Side-chain swaps in a minibinder against TrmO

The surface that the binder covered on TrmO, the tRNA (N6-threonylcarbamoyladenosine(37)-N6)-methyltransferase, consisted mostly of loops, which offered aromatic rings, prolines, charged groups and exposed backbone. The binder was a 90-residue design with four helices. All structures and binding outcomes described here were computed, and none was tested by experiment.

Target sequence: MPRDTFSYESIGVIRTPFESPDGMPIQPVGADATEGTVEVDSSYADGLADLDGFSHCILLYHFHASGDDAPLSVEPFLDDEQRGVFSTRAPQRPNPIGLSVVSVESVEGRELTVGGIDVVDGTPLLDVKPFVPEFDVPSETETGWMDASASTIRSEQADERFL

Starting binder sequence: MKLSKEDAKYYAGAALILVYAVRDQTDDEKIRKEAEKLYEKFLDYLFEKGDTEKAREVFKEMFKFMGKNGLLYPRNAAELFDEFDYLIKQ

Folding the sequences together gives this model.
Amino acid sequence: MPRDTFSYESIGVIRTPFESPDGMPIQPVGADATEGTVEVDSSYADGLADLDGFSHCILLYHFHASGDDAPLSVEPFLDDEQRGVFSTRAPQRPNPIGLSVVSVESVEGRELTVGGIDVVDGTPLLDVKPFVPEFDVPSETETGWMDASASTIRSEQADERFL
Amino acid sequence: MKLSKEDAKYYAGAALILVYAVRDQTDDEKIRKEAEKLYEKFLDYLFEKGDTEKAREVFKEMFKFMGKNGLLYPRNAAELFDEFDYLIKQ
């Protein structure tokens, strides 16, 4: 079956305090959750209208290292087994799209201030969507192999005892 | 294998996420300073020594350090570590 090809351009950039040390030295975190600023290109700024009515939004962004190889099986950091790449959020995937759910703190012009940000400064933004639990959170879920991995995350301390 | 300067700067930012996460979760200055020390060690291997394998080991050690101290790391930091690990193995 022939595969379609699509071309997307970033609609903005995600600014965070997570920069190279050639910039600022490590500074104390003064606020609660670390904030970031999503700077949408001015031509798209009107698209942010009404977003400040939502407590959370979804950021879709581009992972930095997009190799030519698209492995279909990966070994995630928290797991010793190979997993199908679509059962992971690993960046090494056919289309290296990242996804984060962040809190919406404010919208001013072309700038969206978010909380709970965990991406490197300068990450290219592909899209923003409101987070709506009725759309986005099914009532009863199972998380497959990640149930064990979530337990492993909380017992990272215990894993270092298995030596 | 050597990373490009641009890649090295990117993963310096990625590891910094963990330092902020430590500082967000504890006021214990010993824990905070150890996290910063590990981060400085990571930067030394990455930039000064150019030893990406040792840098990878230190980056992984930062996660283990957080776990030993009952601290949670942001999920995306683990994804960025996987990205770093993949890139240096090319």

Each variant was made from the incumbent, the best design up to that point.

Variant 1, F65D/A78Q/Y86H, was predicted to bind more weakly than the starting design. In helix 4, Q78 still lay against target F77 and H86 against target Q92, while position 65 in helix 3 had no stable contact in either form. The binder nevertheless shifted, and helix 1 lost contacts with target P21, I26 and T34. No single swap could be blamed.

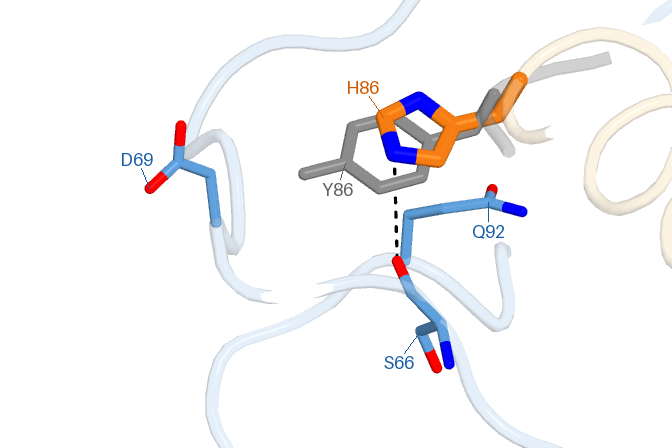
Y86H is shown near target S66, D69 and Q92, with the old side chain gray, the new one orange and target residues blue. In every panel, a dashed line is a polar contact in that particular model; some don't hold up in repeat predictions, and the text doesn't count them.

Variant 2, D24N/E79D, left predicted binding about unchanged and was not kept. In helix 1, N24 preserved the hydrogen bond to target T34 and added packing against target V29. In helix 4, the shorter D79 still reached target R89 and P91. Both conservative swaps apparently maintained the existing roles.

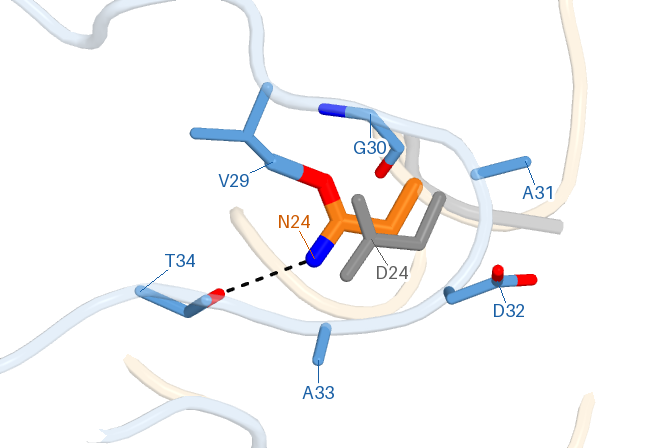
D24N is shown beside the target stretch from V29 to T34.

The calculation disfavored variant 3, A14G/G67A. Position 14 grazed target V120 before and after, while position 67 gave up a marginal contact with target E156 and Q157. Elsewhere, binder D24 lost its bond to target T34. Glycine may have loosened helix 1, but the local contacts explained little.

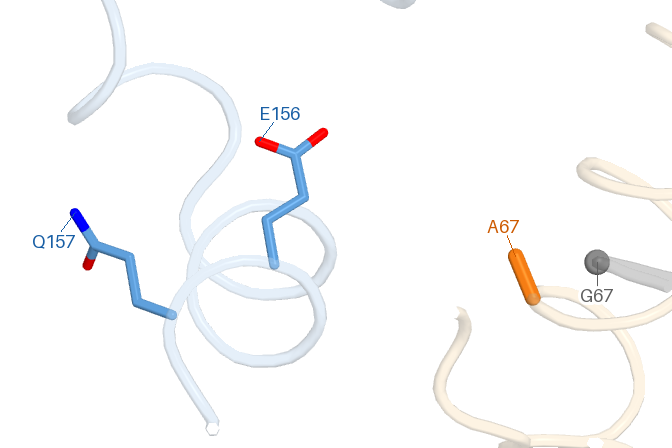
G67A is shown near target E156 and Q157.

Variant 4, Y73I/F81Y/E83F, was a far poorer predicted binder and could not be placed reliably on the target. In the incumbent, Y73 had skimmed the surface from a loop, F81 had rested on target F77, and E83 had hydrogen-bonded to the backbone of target H64 and A65. A bulky, nonpolar ring at 83 plausibly fitted that polar site badly, although its effect was not isolated.

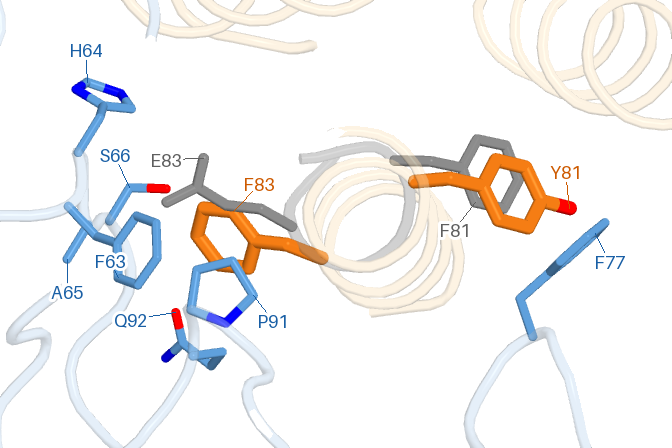
E83F and F81Y are shown with target H64, A65, F77, P91 and Q92.

Variant 5, Y10L/K68R/E79D, was expected to be a much weaker binder, with no dependable bound arrangement. E79D had been tolerated in variant 2, and K68 had no lasting target contact. Suspicion therefore fell on Y10L, which removed the broad ring that helix 1 had laid against target H64 and V120.

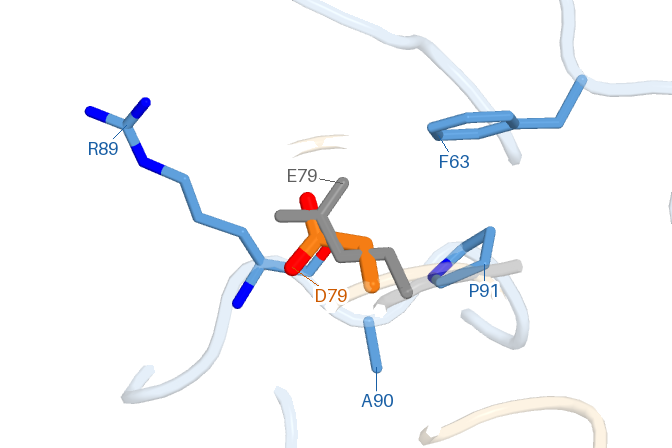
E79D is shown with target F63, R89, A90 and P91.

Variant 6, E79D/E83G, was predicted to bind far more tightly and became the incumbent. D79 stayed against target R89 but left P91. G83 gave up the glutamate's bonds to target H64 and A65 and instead bonded through its own backbone to target Q92. Helix 1 also gained contacts, from Y10 and Y11 to target A65 and from I17 to target D118. Since E79D had made little difference in variant 2, removing the side chain at 83 probably let the helices settle better, though the swaps may have cooperated.

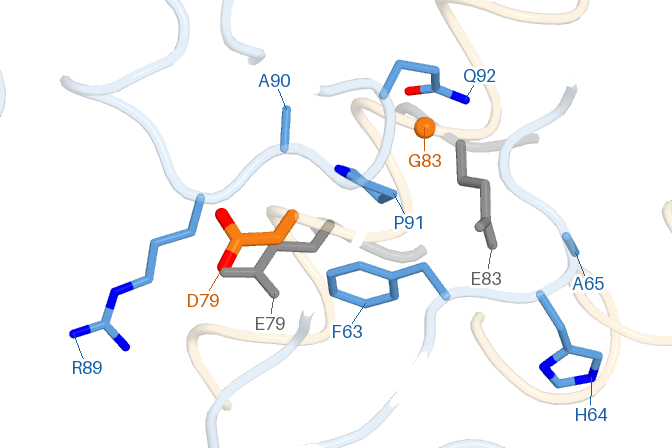
E83G and E79D are shown with target H64, A65, R89, P91 and Q92.

Variant 7, I17M/F63L/G67A, was strongly disfavored by the calculation, which found no convincing placement for it. Binder I17 had packed against target F18 and D118, and binder F63 against target F77, whereas G67 had lacked a regular partner. Reshaping the hydrophobic contacts at both target rings together may have been too disruptive.

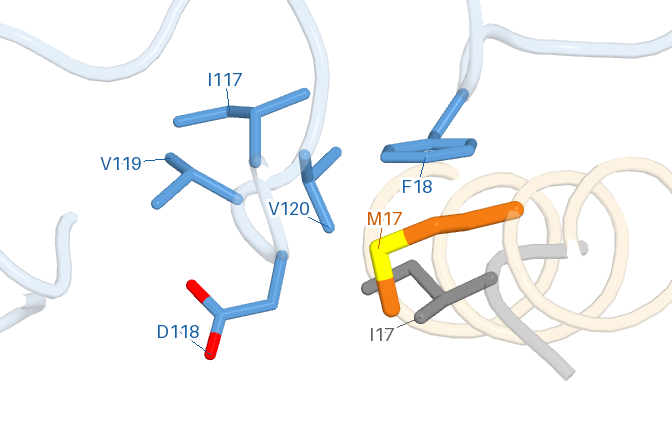
I17M, overlaid on the earlier design's pose, is shown with target F18, D118 and V120.

Variant 8, I17A/F81Y, was predicted to bind much more weakly. Y81 remained on target F77, while A17 retained target F18 but no longer reached D118. Binder Y10 and Y11 lost their contacts with target A65, and binder K9 its salt bridge to target D22. Alanine probably filled the space at 17 less well than branched isoleucine.

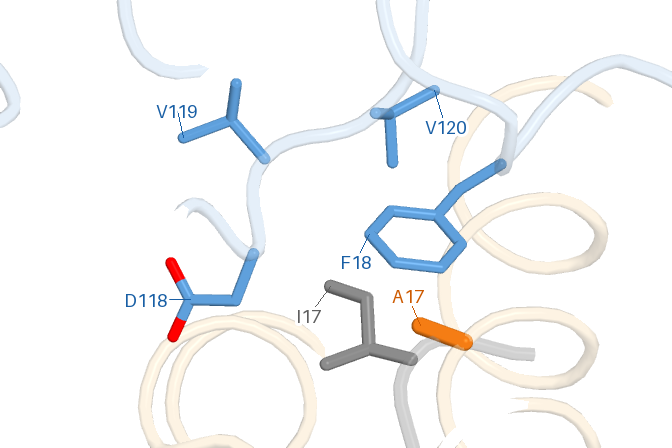
I17A is shown with target F18, D118, V119 and V120.

Variant 9, D7Q/R32F/F81Y, was a better predicted binder, and all its swaps were carried forward. Where D7 had simply rested against target A65, the longer, neutral Q7 hydrogen-bonded to that residue's backbone. In helix 2, F32 brushed target P28, whereas arginine had made no consistent contact, and Y81 stayed on target F77. The binder shifted, drawing K9 away from target S20 and D22, while its R23 bonded to target D32 and T34 and its Y20 packed against T34. This new seating may have mattered more than any individual swap.

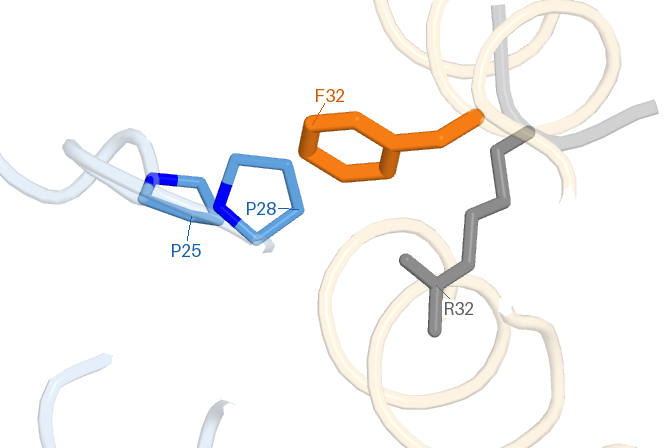
R32F is shown near target P25 and P28.

Variant 10, G13I/L16V/D24K, was expected to be a far weaker binder than the new incumbent. I13 pressed against target residues F18 to P21 and V120, where glycine had made only glancing contact, while V16 lost leucine's packing on target F18, G23 and M24. K24 touched target T34 without the aspartate's hydrogen bonds. Added bulk at 13 apparently could not make up for these losses along helix 1.

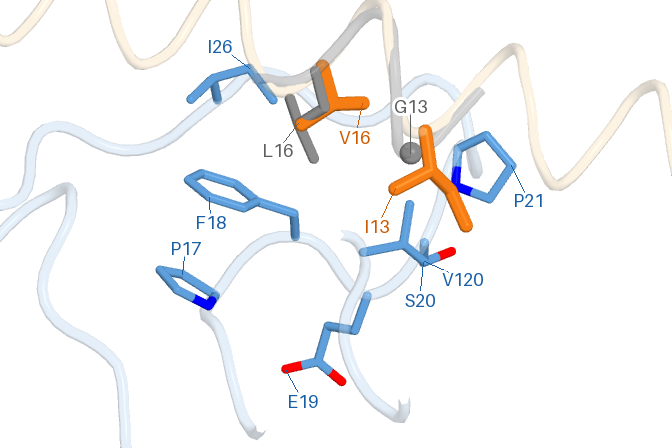
L16V and G13I are shown with target F18, S20, P21, I26 and V120.

With variant 11, G67A/R75P, predicted binding was essentially level, and the incumbent stayed. Both original residues had been peripheral. A67 made no persistent contact, P75 only skirted target R89 and D118, and binder D79 gained a salt bridge to R89. Proline was probably tolerated because it lay at the start of helix 4. The result also suggested that G67A had not been the main liability in variants 3 and 7.

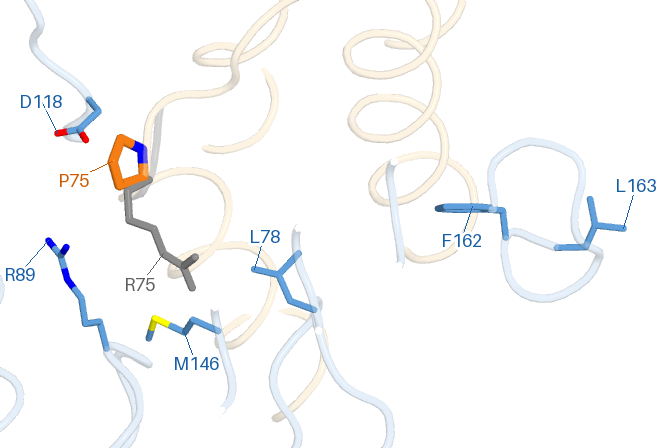
R75P is shown with target L78, R89 and D118.

Variant 12, D24N/F63L, was a poorer predicted binder. L63 still met target F77, and N24 kept a hydrogen bond to target T34 but lost the one to its backbone. The binder moved, and its R23 let go of target P28 and D32. D24N had been tolerated in variant 2, so either aspartate mattered more in the new seating or leucine was an inadequate substitute for the ring at 63.

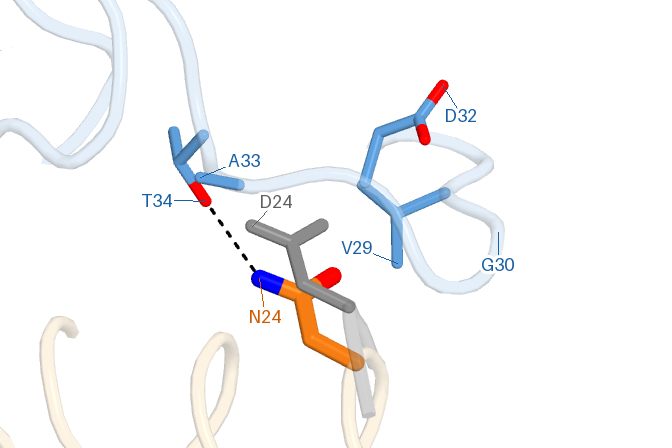
D24N is shown with target V29, D32, A33 and T34.

The calculation strongly disfavored variant 13, G13N/D24K. N13 gained packing around target F18 and a hydrogen bond to the backbone of target S20. K24 bonded to target T34 but lost the aspartate's hold on A33 and the T34 backbone, and binder R23 again lost target P28 and D32. As in variant 10, a larger residue at 13 accompanied lysine at 24, so crowding could not be separated from the loss of aspartate.

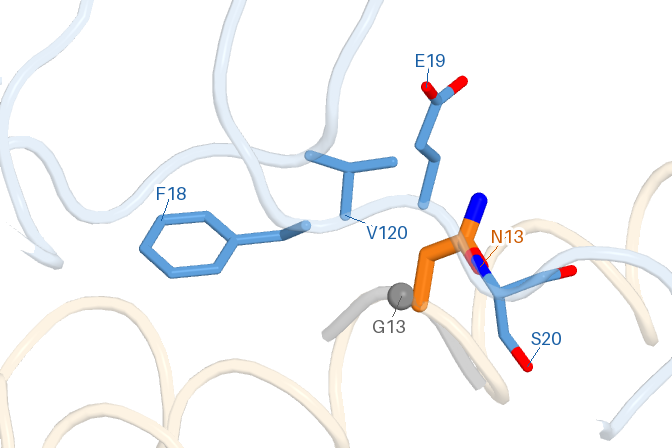
G13N is shown with target F18, E19, S20 and V120.

Variant 14, Y20Q/L43T/R75L, was predicted to bind far more weakly. Binder Y20 had spanned target P17, F18 and T34 and bonded to the backbone of target G23, whereas glutamine retained only F18. The neighbouring binder R23 also lost its contacts. Because L43 and R75 had scarcely engaged the target, loss of the tyrosine was the likeliest cause.

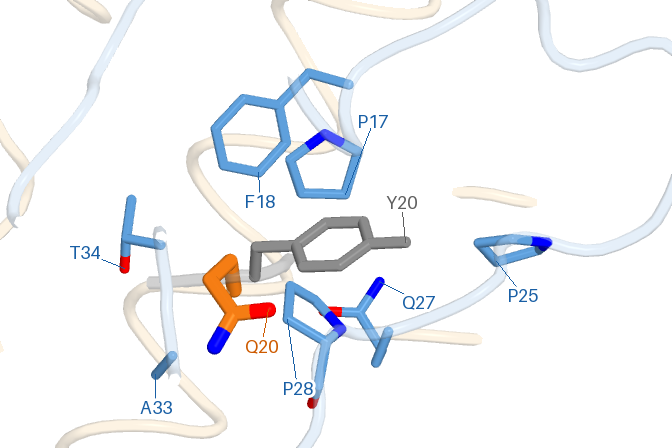
Y20Q is shown with target P17, F18, P28 and T34.

Variant 15, F32R/G83E, restored two starting residues and was expected to be a much weaker binder. R32 lost the light touch on target P28. E83 bonded to target S66 and packed against target P91 and Q92, but the backbone bond to Q92 disappeared, as did the bonds from binder R23 to target D32 and T34. Together with variants 4 and 6, this suggested that bulk at 83 interfered with seating even when it added contacts, although F32R may have contributed.

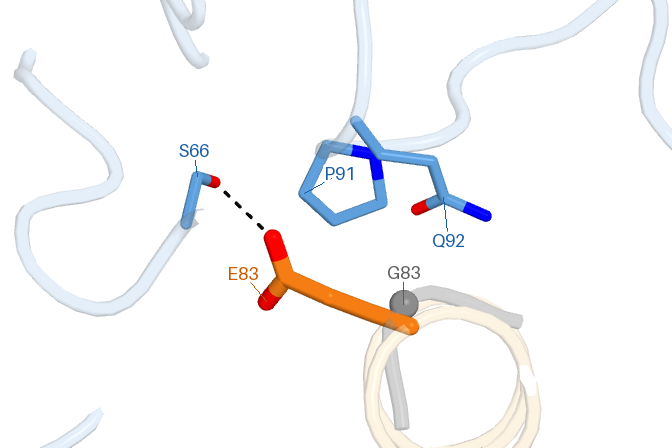
G83E is shown with target S66, P91 and Q92.

Variant 16, G13A/Y73I, was neither favored nor disfavored by the calculation and was not retained. A13 packed against target E19 and V120, while I73 lost the tyrosine's contact with target E156. Unless these effects cancelled, position 13 had room for a methyl group and the ring at 73 was dispensable.

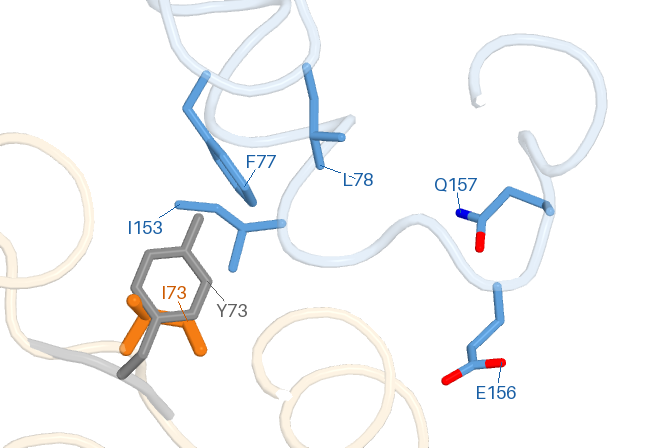
Y73I is shown near target F77, L78, I153 and E156.

The best design overall was variant 9, which carried D7Q/R32F/E79D/F81Y/G at 83 in place of the starting residues. It was predicted to bind far more tightly than the starting design, and its interface was modelled with confidence.

Final binder sequence: MKLSKEQAKYYAGAALILVYAVRDQTDDEKIFKEAEKLYEKFLDYLFEKGDTEKAREVFKEMFKFMGKNGLLYPRNAADLYDGFDYLIKQ

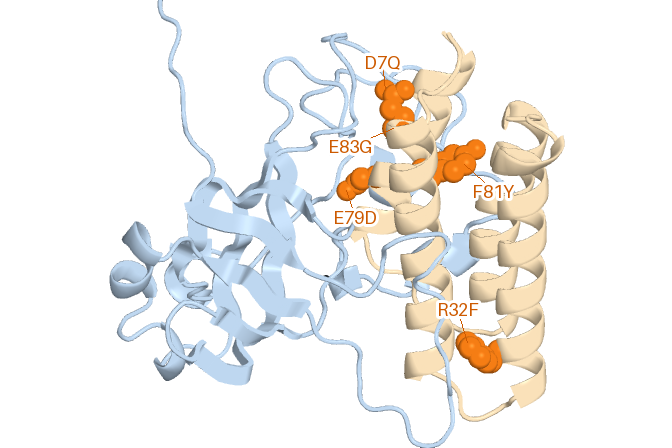
The final complex is shown with the target pale blue, the binder pale orange and the side chains that differ from the start as orange spheres.

The predictions favored a binder that held the target's loops mainly through helices 1 and 4. On helix 1, this meant substantial aliphatic side chains at 16 and 17 and a tyrosine at 20 around target F18, and an aromatic residue at 10 against target H64 and V120. Polar groups flanked them, with binder Q7 bonding to the backbone of target A65, and binder R23 and D24 to the target loop from D32 to T34. Target F77 was covered by binder F63, A78 and an aromatic residue at 81. On helix 4, the preferred design had glycine at 83 beside target Q92 and an acidic residue at 79 beside target R89. Binder N76 and D82 supplied further hydrogen bonds but were never varied.

The predictions argued against large side chains at 83, trimming the hydrophobic residues at 16 and 17, removing the rings at 10, 20 or 63, and pairing lysine at 24 with a residue larger than alanine at 13. These preferences were inferred from combined swaps, and they suggested that an added contact was worth little if it unsettled the rest of the interface.